Substitutions in a nanobody against mitochondrial ribosomal protein S6

The target was mitochondrial ribosomal protein S6 from Polytomella: MPLYELLCLVKPLAKPEVATLMKGVGQRVLSKGGFITEVQSYGEQQLAYDIRRPFERYPSAHIFKMEFAAPTDSVAPLINDFKINEKFLRWVILKRPTYKRTIEELMEEVKAQENEEAKATQSA

The starting nanobody, numbered sequentially along its chain, was: QVQLVESGGGLVQSGDSLRLSCTASGRISGFFSIGWYRQAPGKRRELVADIFIGNVLIYADSVKGRFTISRDNTKDTVYLQMNSLKPEDTAVYYCNAVHRRYGGEYWGKGTQVTVSS

Here is the predicted structure of the unmutated complex.
């Protein structure tokens, strides 16, 4: 089973609600035969740029990281869970490299995904 | 199968302290999360405190600064130290755990904590 790094940016919710989201992500990984190796919480962080939604702006987010092993076919359902839950603002899932990424490196991956999605929307 | 057994509940007066224990039938080092929920009559069950793998600690705002969650891996036991108890803390307290590898959520039967004014 491949190893993954997941970074999630969620709405700046109360800590118990963030814990519920973290548990939900972990339980989805477990339901697909995966296992959890690491969790980190960075708390509420001010963002270098606001995350925009229709009629809302988020200058901050709660950020957490989860490292896990899972079958490759489990990643798409996990991404779909993020897409349908409005509490998840941004995420990135990467196969774990030989070194752990810093939060700054992971945020650059988030930006890269946004740029690719923007290009895809414009060319469609 | 993992079993969770709570102990240490009781009747106390406002301002008192209690220490709850949750003992697991398996190694607590294997849990993705383990912690405490509570449910007062007529209210929803709510998270009180939780320990995630990697020593990430989460507390409900209503208990922060008064309650401390800790664990002893050698005894496979998680503790909730409850200081400066208030009547609002009256509830059944449940131990809850999620294993980091073998999925499923495990619950204890609960222990009653009653705080009189």
């Amino acid at each position: 089973m491949p190893l993954y790094e997941l970074l999630c940016l969620v709405k700046p919710l109360a800590k118990p609600e963030v814990a519920t989201l973290m548990k939900g992500v972990g339980q989805r990984v477990l339901s697909k035969g995966g296992f959890i190796t690491e969790v980190q919480s960075y708390g509420e962080q001010q963002l270098a740029y606001d995350i925009r939604r229709p009629f809302e702006r988020y200058p901050s987010a709660h950020i957490f990281k989860m490292e896990f092993a899972a079958p490759t076919d489990s990643v798409a359902p996990l991404i779909n869970d993020f897409k349908i839950n409005e509490k998840f603002l941004r995420w990135v899932i990467l196969k774990r490299p030989t070194y752990k990424r810093t939060i700054e490196e992971l945020m650059e991956e988030v930006k890269a995904q946004e740029n690719e999605e923007a290009k895809a929307t414009q060319s469609a | 199968q993992v079993q969770l057994v709570e102990s240490g509940g009781g009747l106390v007066q406002s301002g008192d302290s209690l220490r709850l224990s949750c003992t697991a039938s398996g190694r607590i080092s294997g849990f993705f999360s383990i912690g405490w929920y509570r449910q007062a009559p007529g209210k929803r069950r709510e998270l009180v405190a939780d320990i995630f793998i990697g020593n990430v600690l989460i507390y409900a705002d209503s208990v922060k600064g008064r309650f401390t969650i800790s664990r002893d891996n050698t005894k496979d036991t998680v503790y909730l130290q409850m200081n400066s108890l208030k009547p609002e803390d009256t509830a059944v307290y449940y131990c809850n755990a999620v294993h980091r590898r073998y999925g499923g959520e495990y619950w204890g039967k609960g222990t009653q904590v009653t705080v009189s004014s």

All the structures and binding outcomes here were predicted by a model, and none was measured.

The first variant combined F32V in the nanobody's CDR1 with F52Q in CDR2. F32 lay against target residues K23, G26, I36, V39 and M66, while F52 covered A19, M22 and K23 on a target helix. The predicted consequence was greatly weakened binding, and the starting design remained the baseline. The model could not place this variant on the target with confidence. Losing both rings probably removed much of the hydrophobic core of the interface, though neither substitution could be blamed alone.

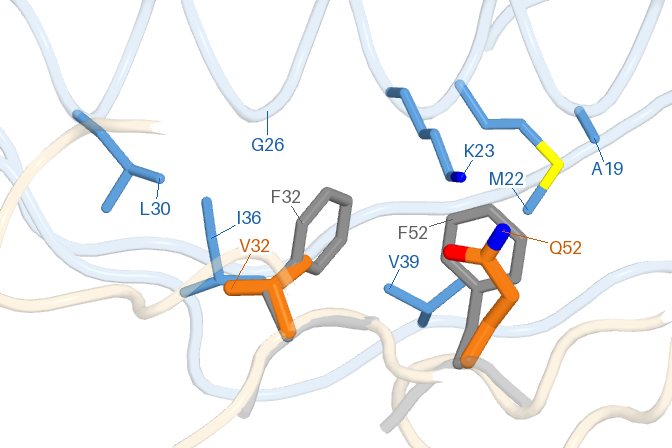
F32V and F52Q laid onto the earlier pose, with old side chains gray, new ones orange, and target residues, including M22, K23 and I36, blue. Here and below, any dashes link polar atoms that lie close in one sampled model; some don't hold up in repeat predictions, and the text doesn't count them.

Next came S33V in CDR1, where the serine only grazed the target's K23. The computed verdict was that it stabilized binding, and it entered the baseline. The valine packed against K23, although the nanobody's N96 lost its hydrogen bond to that lysine. A lysine has a long hydrocarbon stem beneath its charge, and a small branched side chain likely made a better neighbour for it than a hydroxyl did.

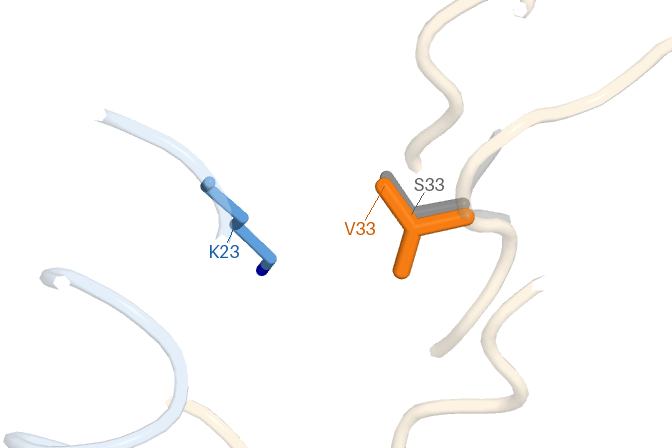
S33V beside target K23.

The third variant paired F32W with F52I. The two phenylalanines shared the target's K23, with F32 reaching across to I36, V39 and M66, and F52 resting on A19 and M22. With these substitutions, predicted affinity fell sharply, and neither was kept. The tryptophan picked up target L30 but lost V39 and M66, and the isoleucine lost M22. Nearby CDR2 residues also let go of target E38, Q40 and S41. Both replacements were hydrophobic, so shape presumably mattered as well.

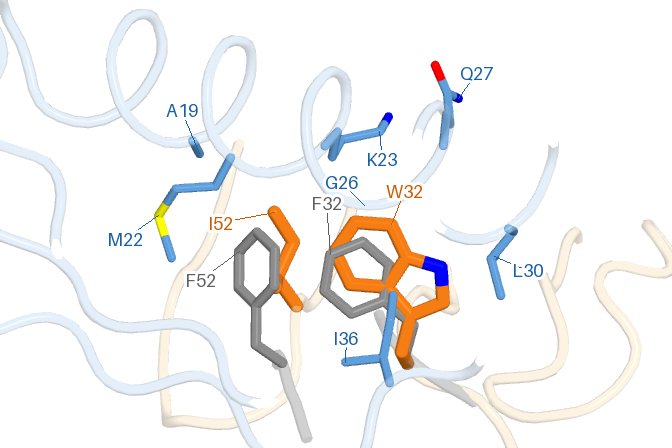
F32W and F52I among target A19, M22, K23, L30 and I36.

Then came R100L in CDR3. The arginine packed against the target's I36, and their backbones shared a hydrogen bond. If this substitution were made in this baseline, the model indicated, binding would be severely compromised, so the arginine stayed. Yet the leucine retained both the packing and the hydrogen bond. The contacts did not explain the result.

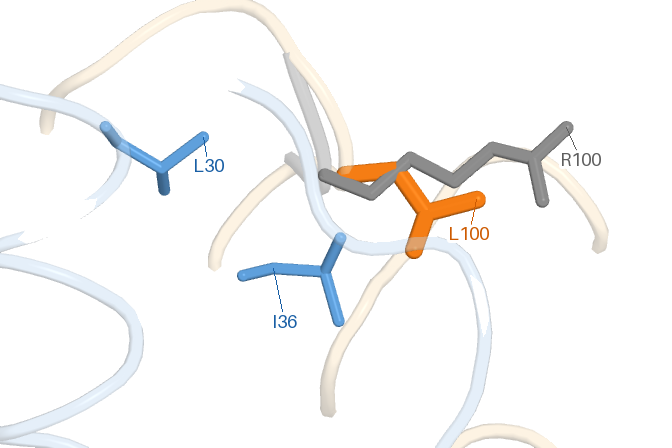
R100L near target L30 and I36.

The fifth variant carried F52L and R101G. F52 sat on the target's A19, M22 and K23, and R101, in CDR3, leaned on target F35. Following these substitutions, the modelled complex was less stable, and the baseline stood. The leucine no longer reached A19, and the glycine only brushed F35. The nanobody's V56 also traded target Q40 and S41 for A19 and M22. Both side chains had shrunk, and the lost packing at either could have been responsible.

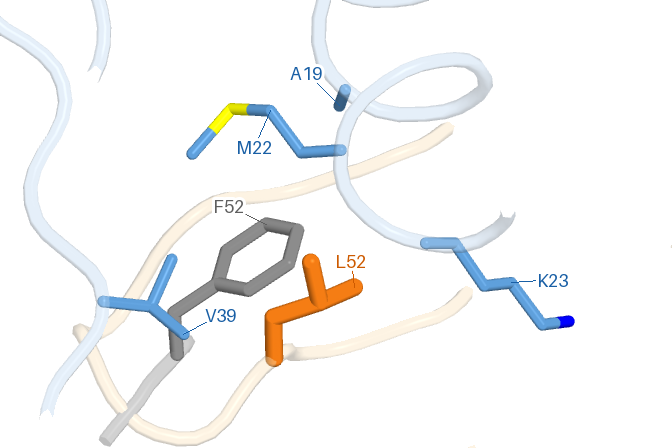
F52L with target A19, M22, K23 and V39.

The next pair was V56T in CDR2 and G104A in CDR3. V56 lay along the target strand at V39, Q40 and S41, while G104 made only glancing contact with target Q27. The predicted effect on binding was positive, and both joined S33V in the baseline. The threonine hydrogen-bonded to the backbone of V39 and S41, and the nanobody's I53 gained a backbone hydrogen bond with V39. The alanine had no consistent target contact. Threonine is shaped like valine but carries a hydroxyl, which plausibly suited this exposed backbone, although the two substitutions were never tested apart.

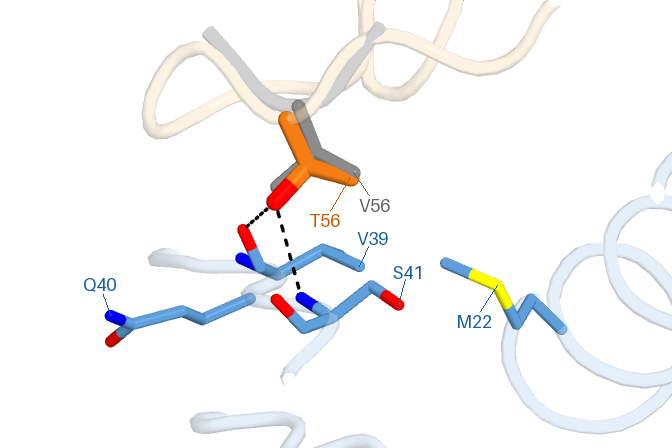
V56T alongside target V39, Q40 and S41.

The seventh variant was Y102H, at a CDR3 tyrosine that just skimmed the target's L30. The consequence, as computed, was roughly preserved binding, and the baseline kept its tyrosine. The histidine skimmed L30 in much the same way, suggesting that this ring was too peripheral for the exchange to matter.

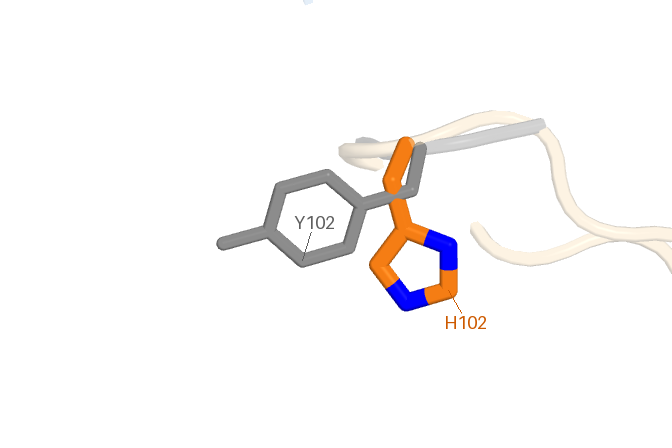
Y102H, with no target residue near enough to be drawn.

G54A and R101H followed together. G54, in CDR2, sat at the fringe of the target's E38 and V39, and R101 rested on target F35. The model judged the pair strongly destabilizing for binding, and it was dropped. The histidine still met F35 and the alanine now pressed on E38, but the backbone hydrogen bond from nanobody I53 to target V39 disappeared, as did the bond from nanobody T56 to target S41. Perhaps the added methyl group pushed CDR2 off its alignment with the strand, though the histidine could also have contributed.

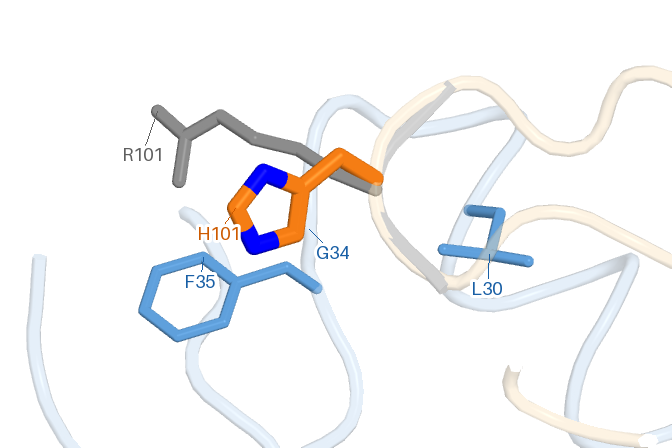
R101H near target L30, G34 and F35.

The ninth variant was R100L again, now in a baseline containing T56 and A104. The arginine still shared a backbone hydrogen bond with the target's I36. In this setting, expected affinity stayed about where it was, and the baseline did not change. The leucine gave up that bond and touched the target only lightly, while nanobody T56 lost its bond to target S41 and nanobody R101 left target F35. In exchange, the nanobody's F32, I53 and V98 gained packing on target L30, I36 and Q27, respectively. Gains and losses may have cancelled. The same substitution had been very costly earlier, so its effect depended on the surrounding sequence.

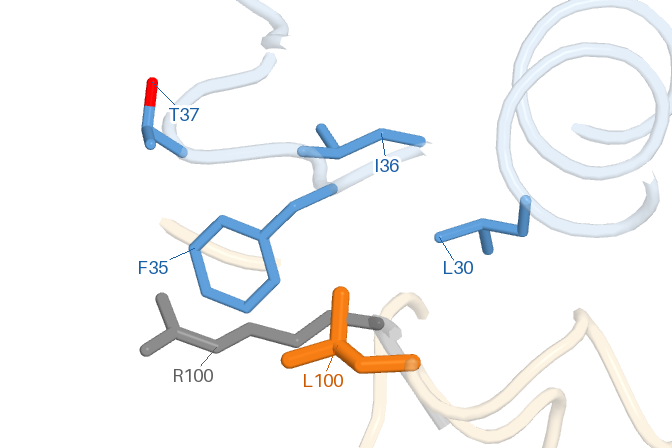
R100L with target L30, F35, I36 and T37.

The tenth variant combined R100L with V98I, also in CDR3. R100 had its backbone bond to the target's I36, and V98 scarcely reached target Q27 and L30. If both substitutions were made, the model predicted, binding would be improved, and this became the baseline. The isoleucine packed on target K23 and Q27, nanobody Y102 settled on target G33, and the other shifts resembled those with R100L alone. Since the leucine by itself had been neutral, the gain pointed to V98I, at least in its company. The extra carbon probably bridged a gap to the helix.

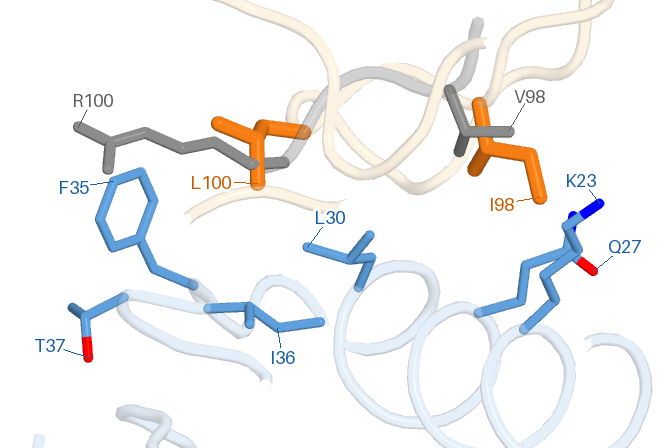
V98I and R100L among target K23, Q27, L30, F35 and I36.

Next were D50G and Y102V. D50, in CDR2, formed a salt bridge with the target's K23, and Y102 lay on target G33. Following this pair, the predicted complex was far less stable, and the baseline was retained. No reliable binding pose emerged, so there were no new contacts to read. Removing the lysine's charge partner was a likely cause, but the loss of the tyrosine ring could not be excluded.

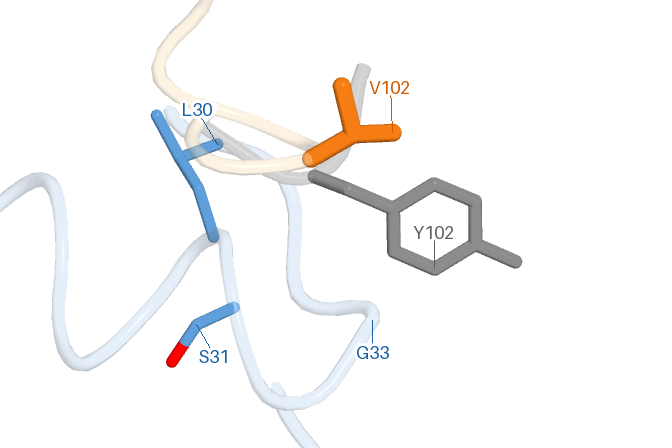
Y102V laid onto the earlier pose, near target L30, S31 and G33.

The twelfth variant brought V33Q and I53V. V33 packed against the target's K23, and I53 spanned I36, T37 and E38 on the target strand. The computed effect on binding was negative, and neither was carried forward. The glutamine still touched K23. The shorter valine made a backbone hydrogen bond with target V39 but lost I36, which nanobody L100 picked up. Thinner packing on the strand, or a polar amide against the lysine's stem, might have accounted for the decline.

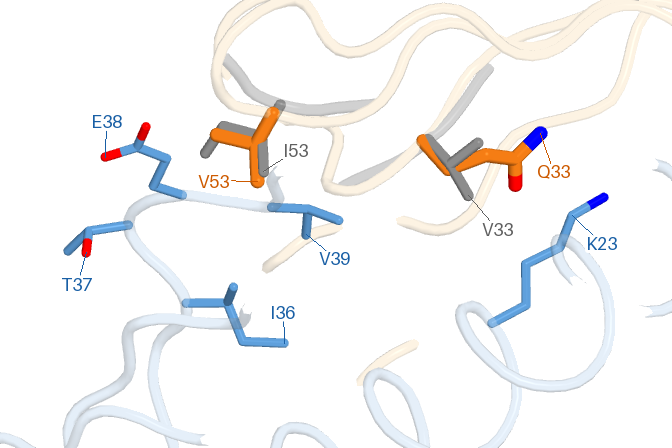
V33Q and I53V with target K23, I36, T37, E38 and V39.

Then came T56Y. The threonine hydrogen-bonded to the backbone of target V39 and rested on target S41. The modelled consequence was weakened binding, so the threonine stayed. The tyrosine reached target M22 and hydrogen-bonded to S41, but the V39 bond was gone, and the nanobody's F32, F52 and I53 lost their contacts with target K23, V39 and T37, respectively. The large ring seemed to make its contacts at its neighbours' expense.

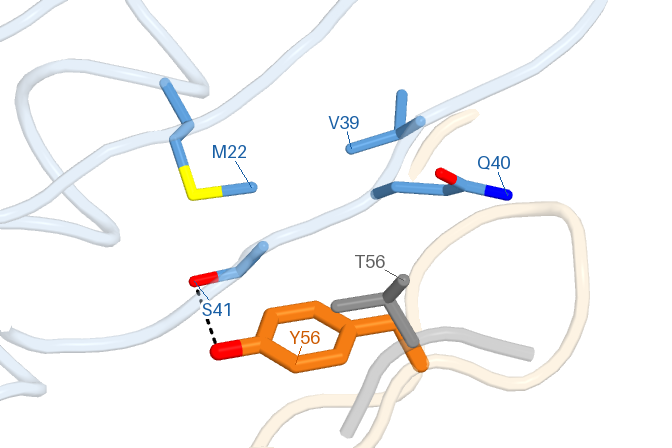
T56Y beside target M22, V39, Q40 and S41.

The fourteenth variant, Y102F, removed the hydroxyl from the ring lying on the target's G33. The predicted verdict was about neutral for binding, and the baseline was left alone. The phenylalanine lay on G33 too, which suggested that the ring supplied the contact and the hydroxyl added little.

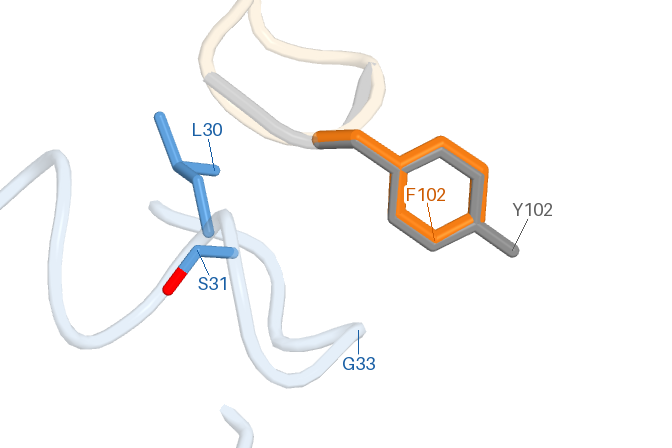
Y102F near target L30, S31 and G33.

Y59R in CDR2 came next, together with G103S in CDR3. Y59 only brushed the target's K15, while the backbone of G103 hydrogen-bonded to target Q27. With these substitutions, affinity was predicted to decrease, and both were set aside. The arginine remained at the edge of K15, and the serine lost the Q27 bond and packed on target L30. CDR3 regained its earlier contacts with target I36 and F35, but the nanobody's F32, I53 and Y102 each lost some packing. The loop may have needed glycine's flexibility, or a positive charge near K15 may have been unwelcome.

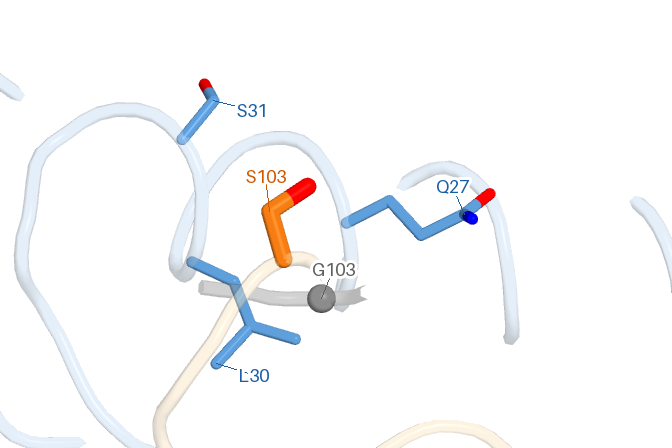
G103S with target Q27, L30 and S31.

The sixteenth variant was F32R. By now the phenylalanine touched the target's K23, G26, L30, I36, V39 and M66. Were arginine put there, predicted binding would be badly compromised, so F32 remained. The model found no trustworthy pose. A flexible, positive side chain was presumably a poor match for a largely hydrophobic hollow with a lysine at its rim.

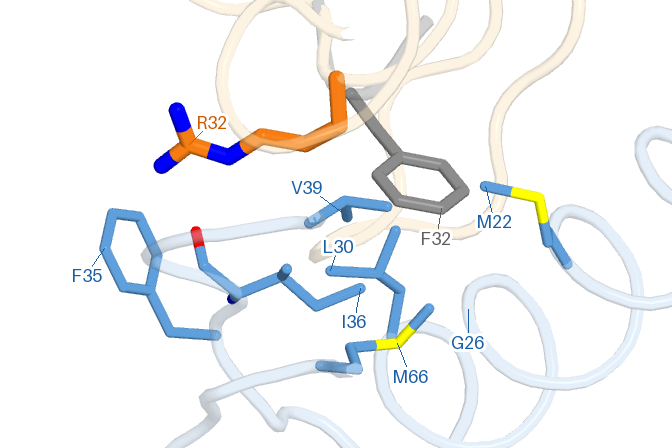
F32R laid onto the earlier pose, among target G26, L30, I36, V39 and M66.

Another variant paired D50Q with T56E. D50 held the salt bridge to target K23, and T56 the hydrogen bond to the backbone of target V39. Following these substitutions, the computed complex was much less stable, and the baseline held. The glutamine hardly touched K23, which instead found the nanobody's N96 and E105. The glutamate bonded to the backbone of target S41 in place of V39, and nanobody I53 lost target T37 and E38. The lysine's new partners apparently could not make up for the lost bridge, the disturbed strand contacts, or both.

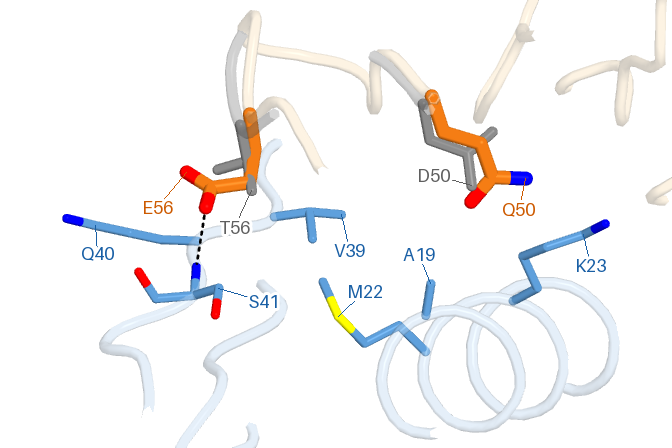
D50Q and T56E with target K23, V39, Q40 and S41.

The best design overall was therefore the tenth variant, carrying S33V, V56T, V98I, R100L and G104A. It had a confidently modelled interface and was predicted to bind far better than the starting nanobody.

Its sequence was: QVQLVESGGGLVQSGDSLRLSCTASGRISGFFVIGWYRQAPGKRRELVADIFIGNTLIYADSVKGRFTISRDNTKDTVYLQMNSLKPEDTAVYYCNAIHLRYGAEYWGKGTQVTVSS

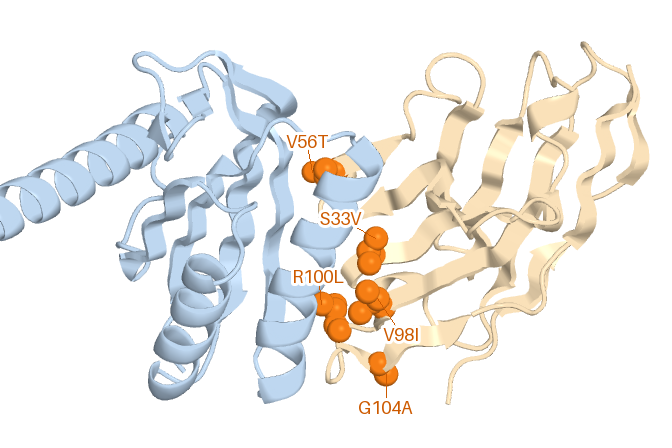
The whole final complex, with the target pale blue, the nanobody pale orange, and the side chains that differ from the start as orange spheres.

What, then, did this target want from a binder? The predictions favored phenylalanines at nanobody positions 32 and 52, spanning the target's helix and strands. They favored surrounding target K23, with aspartate at nanobody position 50 for its charge, tyrosine retained at 37 for a hydrogen bond, and branched hydrophobic side chains at 33 and 98. Along the target strand from I36 to S41, they favored a CDR2 with isoleucine at 53, glycine at 54 and a small hydrogen-bonding threonine at 56. Glycine at 103 kept a backbone bond to target Q27, while position 102 tolerated other aromatic rings and leucine at 100 depended on context.

The predictions argued against a positive charge at nanobody position 32 and a bulky ring at 56. With less certainty, because those substitutions came in pairs, they also argued against resizing either central phenylalanine, removing the acid at 50, or adding side chains at 54 and 103.